Student: The target is an RNA-binding S4 domain-containing protein from Bacteroidota: MEFQLNGQEYIQLNDLLKVLSLVGTGGEAKIRILEGEVFLNGEVCQVIRKKLREGDVVQLGEMEILISA

The starting antibody Fv, numbered sequentially along each chain, is: VH: EVQLVQSGAEVKKPGASVKVSCKASGYTFTDYLIHWVRQAPGQGLEWIGGIIPELGSAKYRQKFQGRVTMTADTSTSTVYMELSSLRSEDTAVYYCARSKIEEDKETRPIGLDVWGQGTLVTVSS VL: DVQVTQSPSSLSASVGDRVTITCRSSQSLTNGDGYTRLSWYLHKPGKAPQLLIYEASNRFSGVPDRFSGSGSGTDFTLTISSLQPEDFATYYCMQHNQFPYTFGQGTKVEIK

Structure prediction before any mutation:
Amino acid sequence: MEFQLNGQEYIQLNDLLKVLSLVGTGGEAKIRILEGEVFLNGEVCQVIRKKLREGDVVQLGEMEILISA
Amino acid sequence: EVQLVQSGAEVKKPGASVKVSCKASGYTFTDYLIHWVRQAPGQGLEWIGGIIPELGSAKYRQKFQGRVTMTADTSTSTVYMELSSLRSEDTAVYYCARSKIEEDKETRPIGLDVWGQGTLVTVSS
Amino acid sequence: DVQVTQSPSSLSASVGDRVTITCRSSQSLTNGDGYTRLSWYLHKPGKAPQLLIYEASNRFSGVPDRFSGSGSGTDFTLTISSLQPEDFATYYCMQHNQFPYTFGQGTKVEIK
């Protein structure tokens, strides 16, 4: 799966999960990030507003998301 | 001064429930997770679960799932932990502790920096 | 679940001794956000646990220089360079890289 920044410099991790409907609410995004369920470039990421830029790969469960320009 | 103050000791019979409170002061209550950790006699520290107080969203260690409920009241800056279907093995000192919610990269993960004084829960048959 | 295992389970030492406690994680605690979520705590009977070291190597506010932490990945060490009378306690490492948070089994440091 791919998410295009479309001229934005970055997207925040919590916003990515919401925009892609991987969580129902911002609160759900927050707890799932804090519990260590989200991986960034193969490693756990617990920073809610982590800035994701072109080339970043986010994993949640079986979903893999490549951040592209 | 940052403080977490817990409710007093409890004595319960097997099968009962206990509700322990943890009142926070001296900091912005909604900026921190509240965790519960216990220590049974002769045992080490055991994490029970944690809650985001502003949202009421909580997660629990699997062995407690179905028996523990954590809730928060932001108007009183208080978190509660209720443990049901008590067994003698639940006899322990129960602590609340806070951790800073990592909103952005500039928030360092300090761990459990402030702890409550502990609440002894005794379950006797 | 991430398991953390401490060694030794207990030790006897004298005031002035150098003490080393190790903590091993069943999974790497290397993170994509650049932080290592391994912390060390001191616990005395009748008192709440106290944070000593965070991010494997950083002393928490008010913690004396004799306490130091090191390590990365899966292997971590707490060192007390010269034991003081107030340091006889049980020490715990904790990983907080993912839920459930897990503590080592503890290391009891006793007076010889």

Tutor: All structures and binding outcomes here are computed predictions rather than measurements.

Student: Would VL Asn31Tyr help or hurt the interaction?

Tutor: It is predicted to hurt badly, so the start remains our reference, the best design so far. This CDR-L1 asparagine rests against target Val44, whereas the tyrosine variant cannot be placed reliably. The ring may be too bulky here.

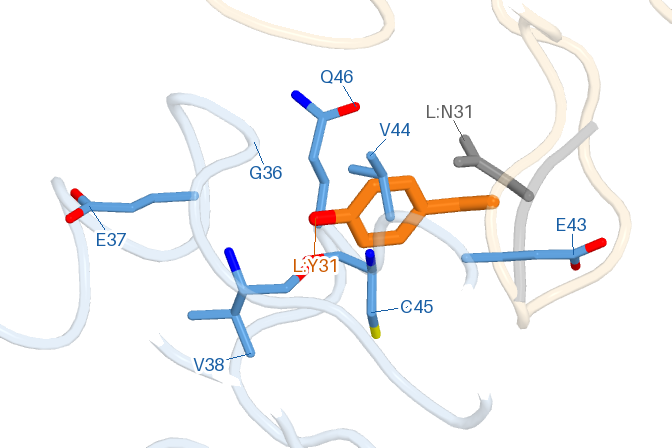
VL Asn31Tyr overlaid on the earlier pose near target Val44, with the old side chain gray, the new one orange and target residues blue. Throughout, dashed lines are the polar contacts of just the one model drawn; the discussion ignores those that don't recur across predictions.

Student: What's the likely effect of VL Gly32Arg?

Tutor: A predicted loss in binding. This CDR-L1 glycine hydrogen-bonds through its backbone to target Glu43 and the backbone of Val44. With arginine, no dependable binding arrangement emerges, perhaps because such a long side chain obstructs that close approach.

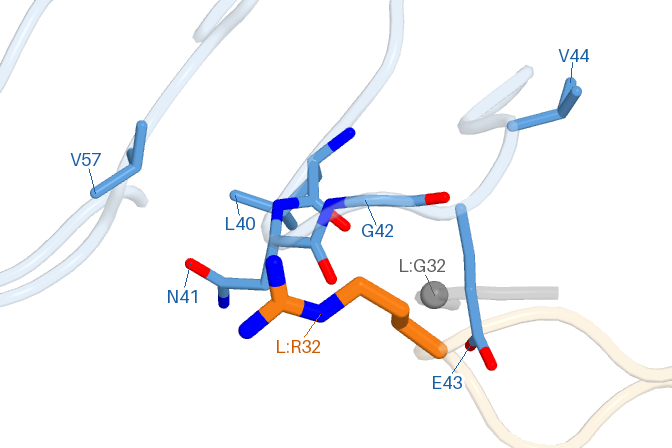
VL Gly32Arg overlaid on the earlier pose near target Leu40, Glu43 and Val44.

Student: What does VL Gln98Asn do to the strength of the complex?

Tutor: It weakens the modelled complex. The CDR-L3 glutamine lies against target Gly36. Asparagine is one carbon shorter and may not reach, though the variant's placement is too uncertain to tell.

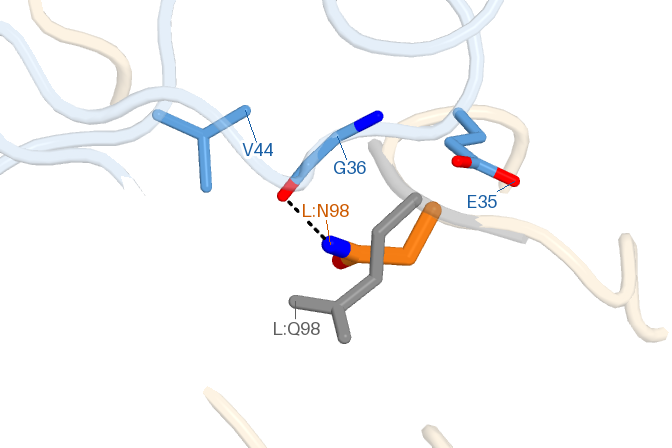
VL Gln98Asn with target Glu35, Gly36 and Val44.

Student: Does VH Lys105Glu bind more tightly or more loosely than the reference?

Tutor: More tightly, by prediction, and it becomes the reference. The CDR-H3 lysine puts a positive charge beside target Lys50. Glutamate instead forms a salt bridge with Lys50, lies against both it and target Lys51, and hydrogen-bonds to the Lys51 backbone. Turning repulsion into attraction probably outweighs a lost contact between VH Lys59 and target Ile31.

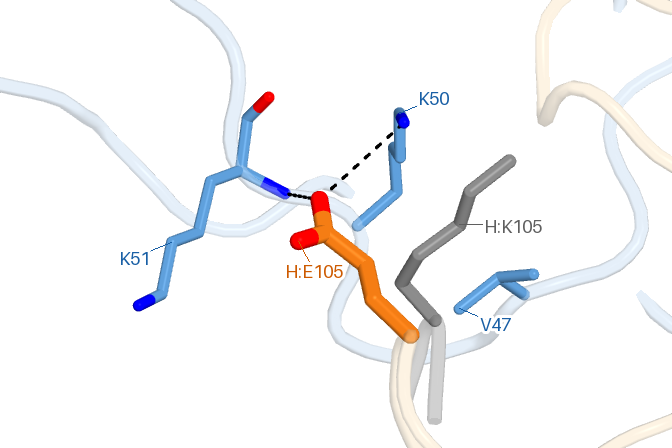
VH Lys105Glu with target Val47, Lys50 and Lys51.

Student: How does VH Glu105Trp fare against this reference?

Tutor: It is predicted to fare worse. Tryptophan gives up the salt bridge and hydrogen bond and only grazes target Val47 and Lys51. A large neutral ring seems a poor partner for this positively charged loop.

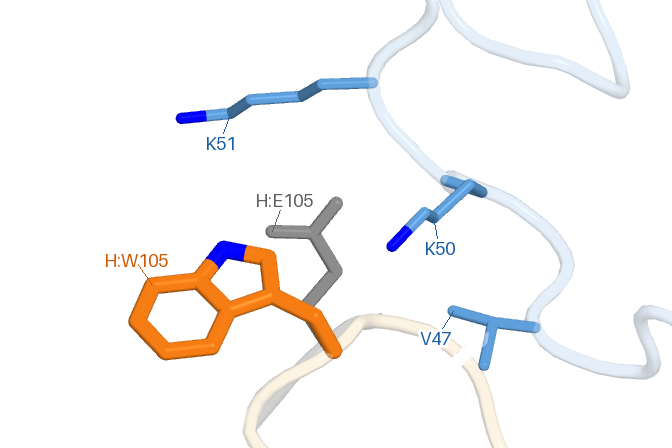
VH Glu105Trp with target Val47, Lys50 and Lys51.

Student: Would VH Glu105Asp help or hurt?

Tutor: Neither, really, in the predictions, so glutamate stays. Aspartate keeps the packing and salt bridge with target Lys50 but loses the Lys51 contacts, while VH Glu54 gains a salt bridge to target Lys30. Negative charge appears to matter more here than length.

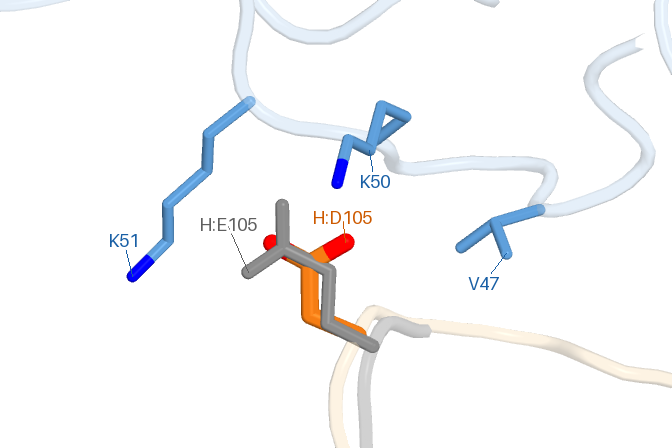
VH Glu105Asp with target Val47, Lys50 and Lys51.

Student: What's the likely effect of VL Tyr35Met?

Tutor: No real change is expected, and tyrosine stays. Either side chain at this CDR-L1 position touches target Val47, suggesting that a flexible hydrophobic group serves as well as a ring.

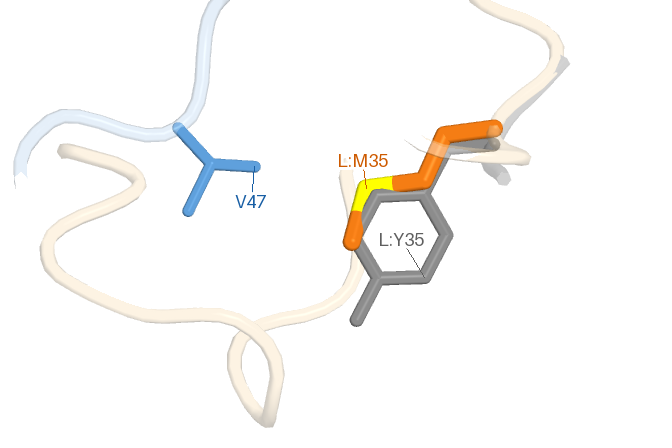
VL Tyr35Met with target Val47.

Student: What does VL Asn97Asp do to the complex's strength?

Tutor: Nothing notable is predicted, so this step is not kept. The CDR-L3 backbone still hydrogen-bonds to target Gln46, but contact with target Val44 goes, as does VH Lys59's packing against target Glu35. Two gains may compensate: a salt bridge from VH Glu54 to target Lys30, and a hydrogen bond from the VL Asn31 backbone to target Glu43.

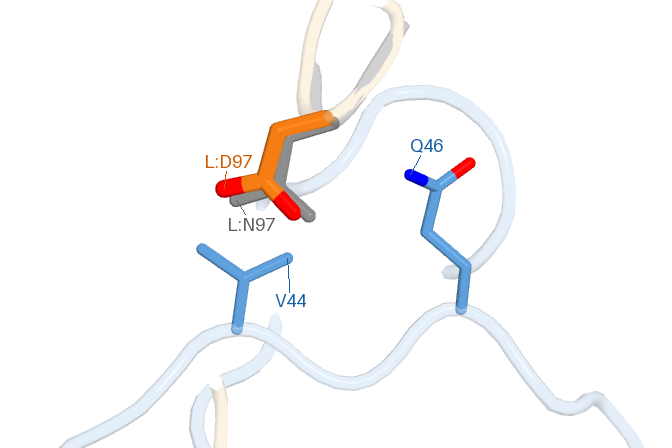
VL Asn97Asp with target Val44 and Gln46.

Student: Does VH Leu55Tyr bind more tightly or more loosely?

Tutor: More tightly in the model, making it the new reference. In CDR-H2, leucine touches target Gly27 and Ile31, while tyrosine covers Gly26, Gly27 and Lys30 at the start of a helix. Glycines leave the backbone exposed, which plausibly suits a flat ring. Elsewhere, VH Lys59 regains target Ile31, while VH Glu105 loses its packing against target Lys51, and VL Thr30 against target Glu43.

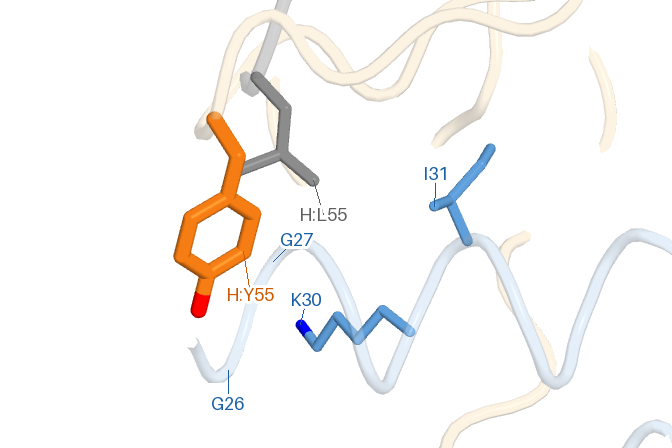
VH Leu55Tyr with target Gly26, Gly27, Lys30 and Ile31.

Student: How does VL Gly32Ser fare?

Tutor: Far better, according to the prediction, and the mutation is carried forward. Serine keeps the backbone pairing with target Val44 and adds another hydrogen bond to that residue's backbone. It loses glycine's bond to target Glu43 but nestles against Leu40, Glu43 and Cys45. Target Gln46 also gains contact with VH Glu102 and a hydrogen bond with VL Asn31, while losing its packing with VL Arg37. The site apparently accommodates a small polar side chain, though not arginine.

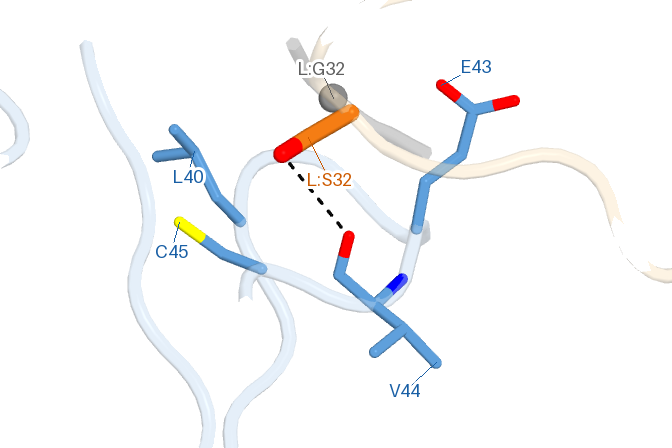
VL Gly32Ser with target Leu40, Glu43, Val44 and Cys45.

Student: Would VL Gln98Arg help or hurt?

Tutor: Neither, as modelled, so glutamine stays. Arginine keeps the contact with target Gly36 and adds a hydrogen bond to its backbone, without evident benefit. Since the shorter asparagine does worse, reach may be what counts here.

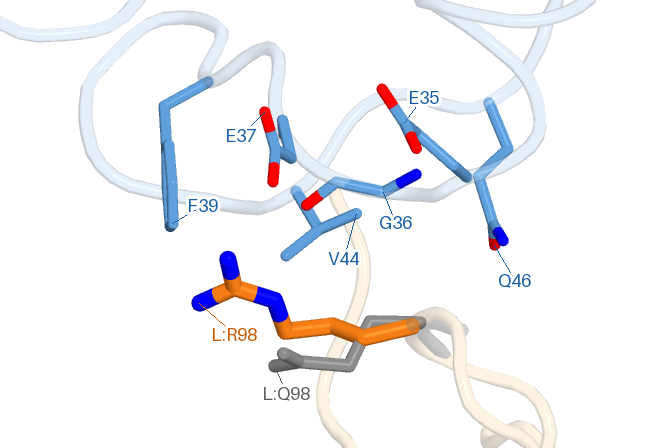
VL Gln98Arg with target Glu35, Gly36 and Val44.

Student: What's the likely effect of VH Glu102Leu?

Tutor: A predicted gain in binding, giving us a new reference. Both residues at this CDR-H3 position touch target Gln46 and pair backbone to backbone with target Ile48, so the local contacts don't explain it. Farther away, VL Gln98 gains a hydrogen bond to the target Gly36 backbone and contact with Val44, while VL Ser32 loses target Glu43. Leucine may simply be easier to bury than a charge.

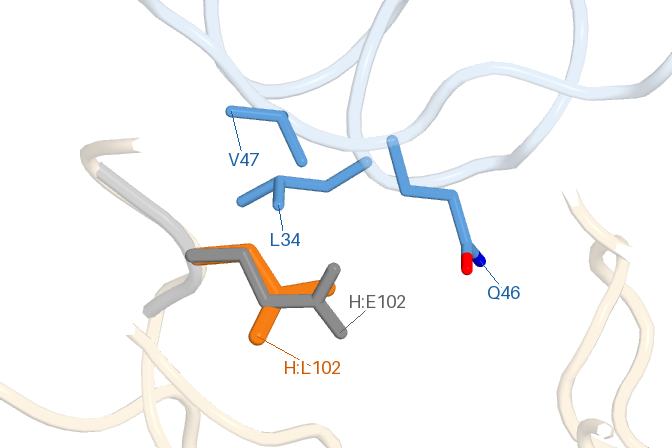
VH Glu102Leu with target Leu34, Gln46 and Val47.

Student: What does VH Leu33Ala do to the strength of the complex?

Tutor: It is predicted to weaken it greatly. This CDR-H1 leucine meets Leu34 on the target helix, whereas alanine makes no consistent contact. VL Gln98 also loses its two new interactions, although VH Leu102 picks up target Val47. The leucine pair looks like an important hydrophobic anchor.

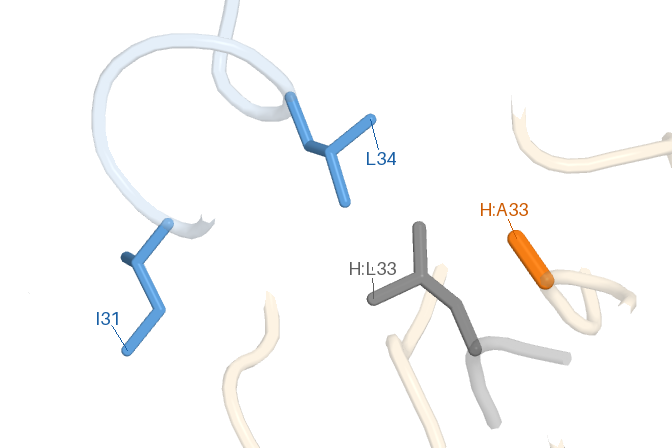
VH Leu33Ala with target Ile31 and Leu34.

Student: On the present reference, does VH Glu105Trp bind more tightly or more loosely?

Tutor: More loosely, the prediction says. Tryptophan now leans against target Lys51, but sacrifices the hydrogen bond to its backbone and the packing and salt bridge with Lys50. Ring contact apparently cannot replace charge pairing.

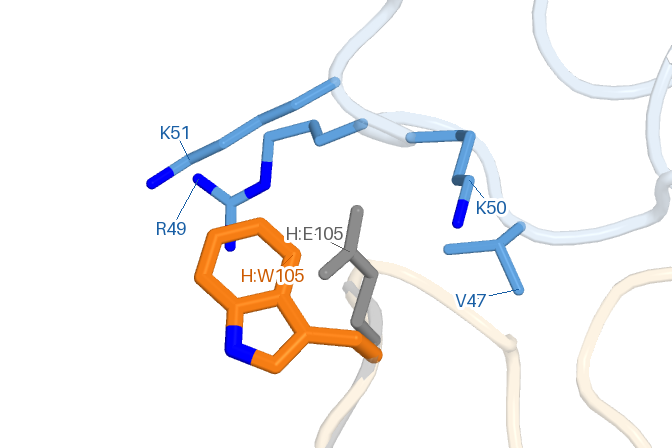
VH Glu105Trp with target Val47, Arg49, Lys50 and Lys51.

Student: How does VH Tyr55Val fare against the reference?

Tutor: It fares worse in the model. Valine touches target Ile31 instead of Gly27 and Lys30. VL Gln98 also loses its hydrogen bond to target Gly36, while VH Leu102 gains target Val47. A short, branched side chain probably cannot span the surface that the ring covers.

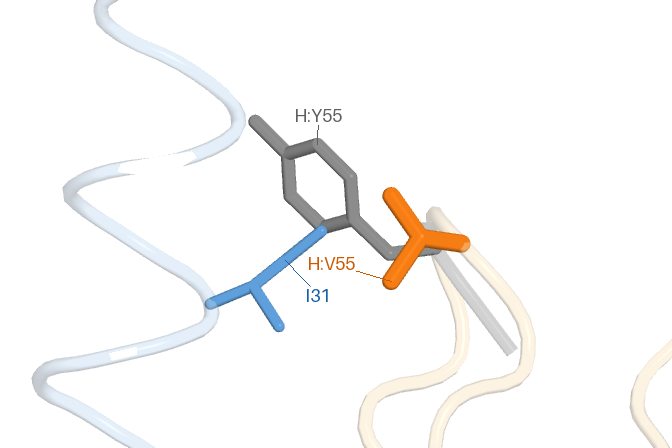
VH Tyr55Val near target Ile31, with the old binder overlaid on the new pose.

Student: Which design ranks best overall?

Tutor: The one combining VH Leu55Tyr, Glu102Leu and Lys105Glu with VL Gly32Ser. It has a confidently modelled interface and is predicted to bind far better than the start: VH: EVQLVQSGAEVKKPGASVKVSCKASGYTFTDYLIHWVRQAPGQGLEWIGGIIPEYGSAKYRQKFQGRVTMTADTSTSTVYMELSSLRSEDTAVYYCARSKILEDEETRPIGLDVWGQGTLVTVSS VL: DVQVTQSPSSLSASVGDRVTITCRSSQSLTNSDGYTRLSWYLHKPGKAPQLLIYEASNRFSGVPDRFSGSGSGTDFTLTISSLQPEDFATYYCMQHNQFPYTFGQGTKVEIK

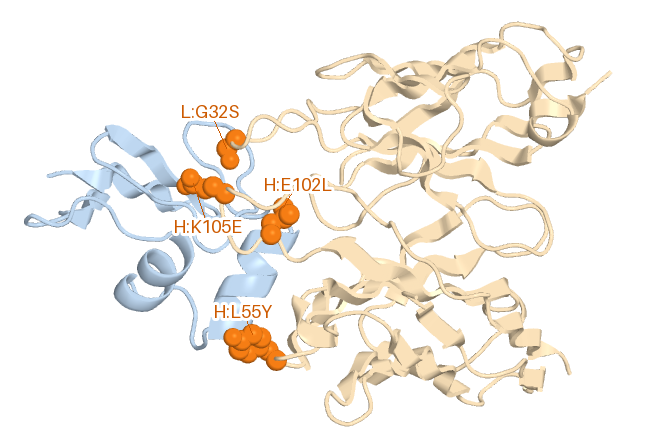
The final complex, with the target pale blue, the binder pale orange and side chains that differ from the start as orange spheres.

Student: What does this target want from a binder?

Tutor: Along the target helix, the predictions favor substantial hydrophobic and aromatic side chains: VH Leu33 against target Leu34, and VH Tyr55 over Gly27 and Lys30. VH Ile52, VH Lys59 and VL Phe99 also contact this helix, though no step tests them.

At the target's basic loop, they favor acids. Glutamate or aspartate at VH 105 pairs with target Lys50, while the unvaried VH Glu103 and Asp104 form salt bridges with target Arg49. That preference is local: at VH 102, whose backbone bonds to target Ile48, leucine outranks glutamate.

Around target Val44 and Gln46, they favor compact hydrogen-bonding residues, VL Asn31 and Ser32, with a longer polar side chain at VL 98 reaching target Gly36. VL 35 tolerates methionine, and VL 97 aspartate.

The predictions argue against bulk at VL 31 and 32, shorter side chains at VH 33, VH 55 and VL 98, and a positive charge or large neutral ring at VH 105.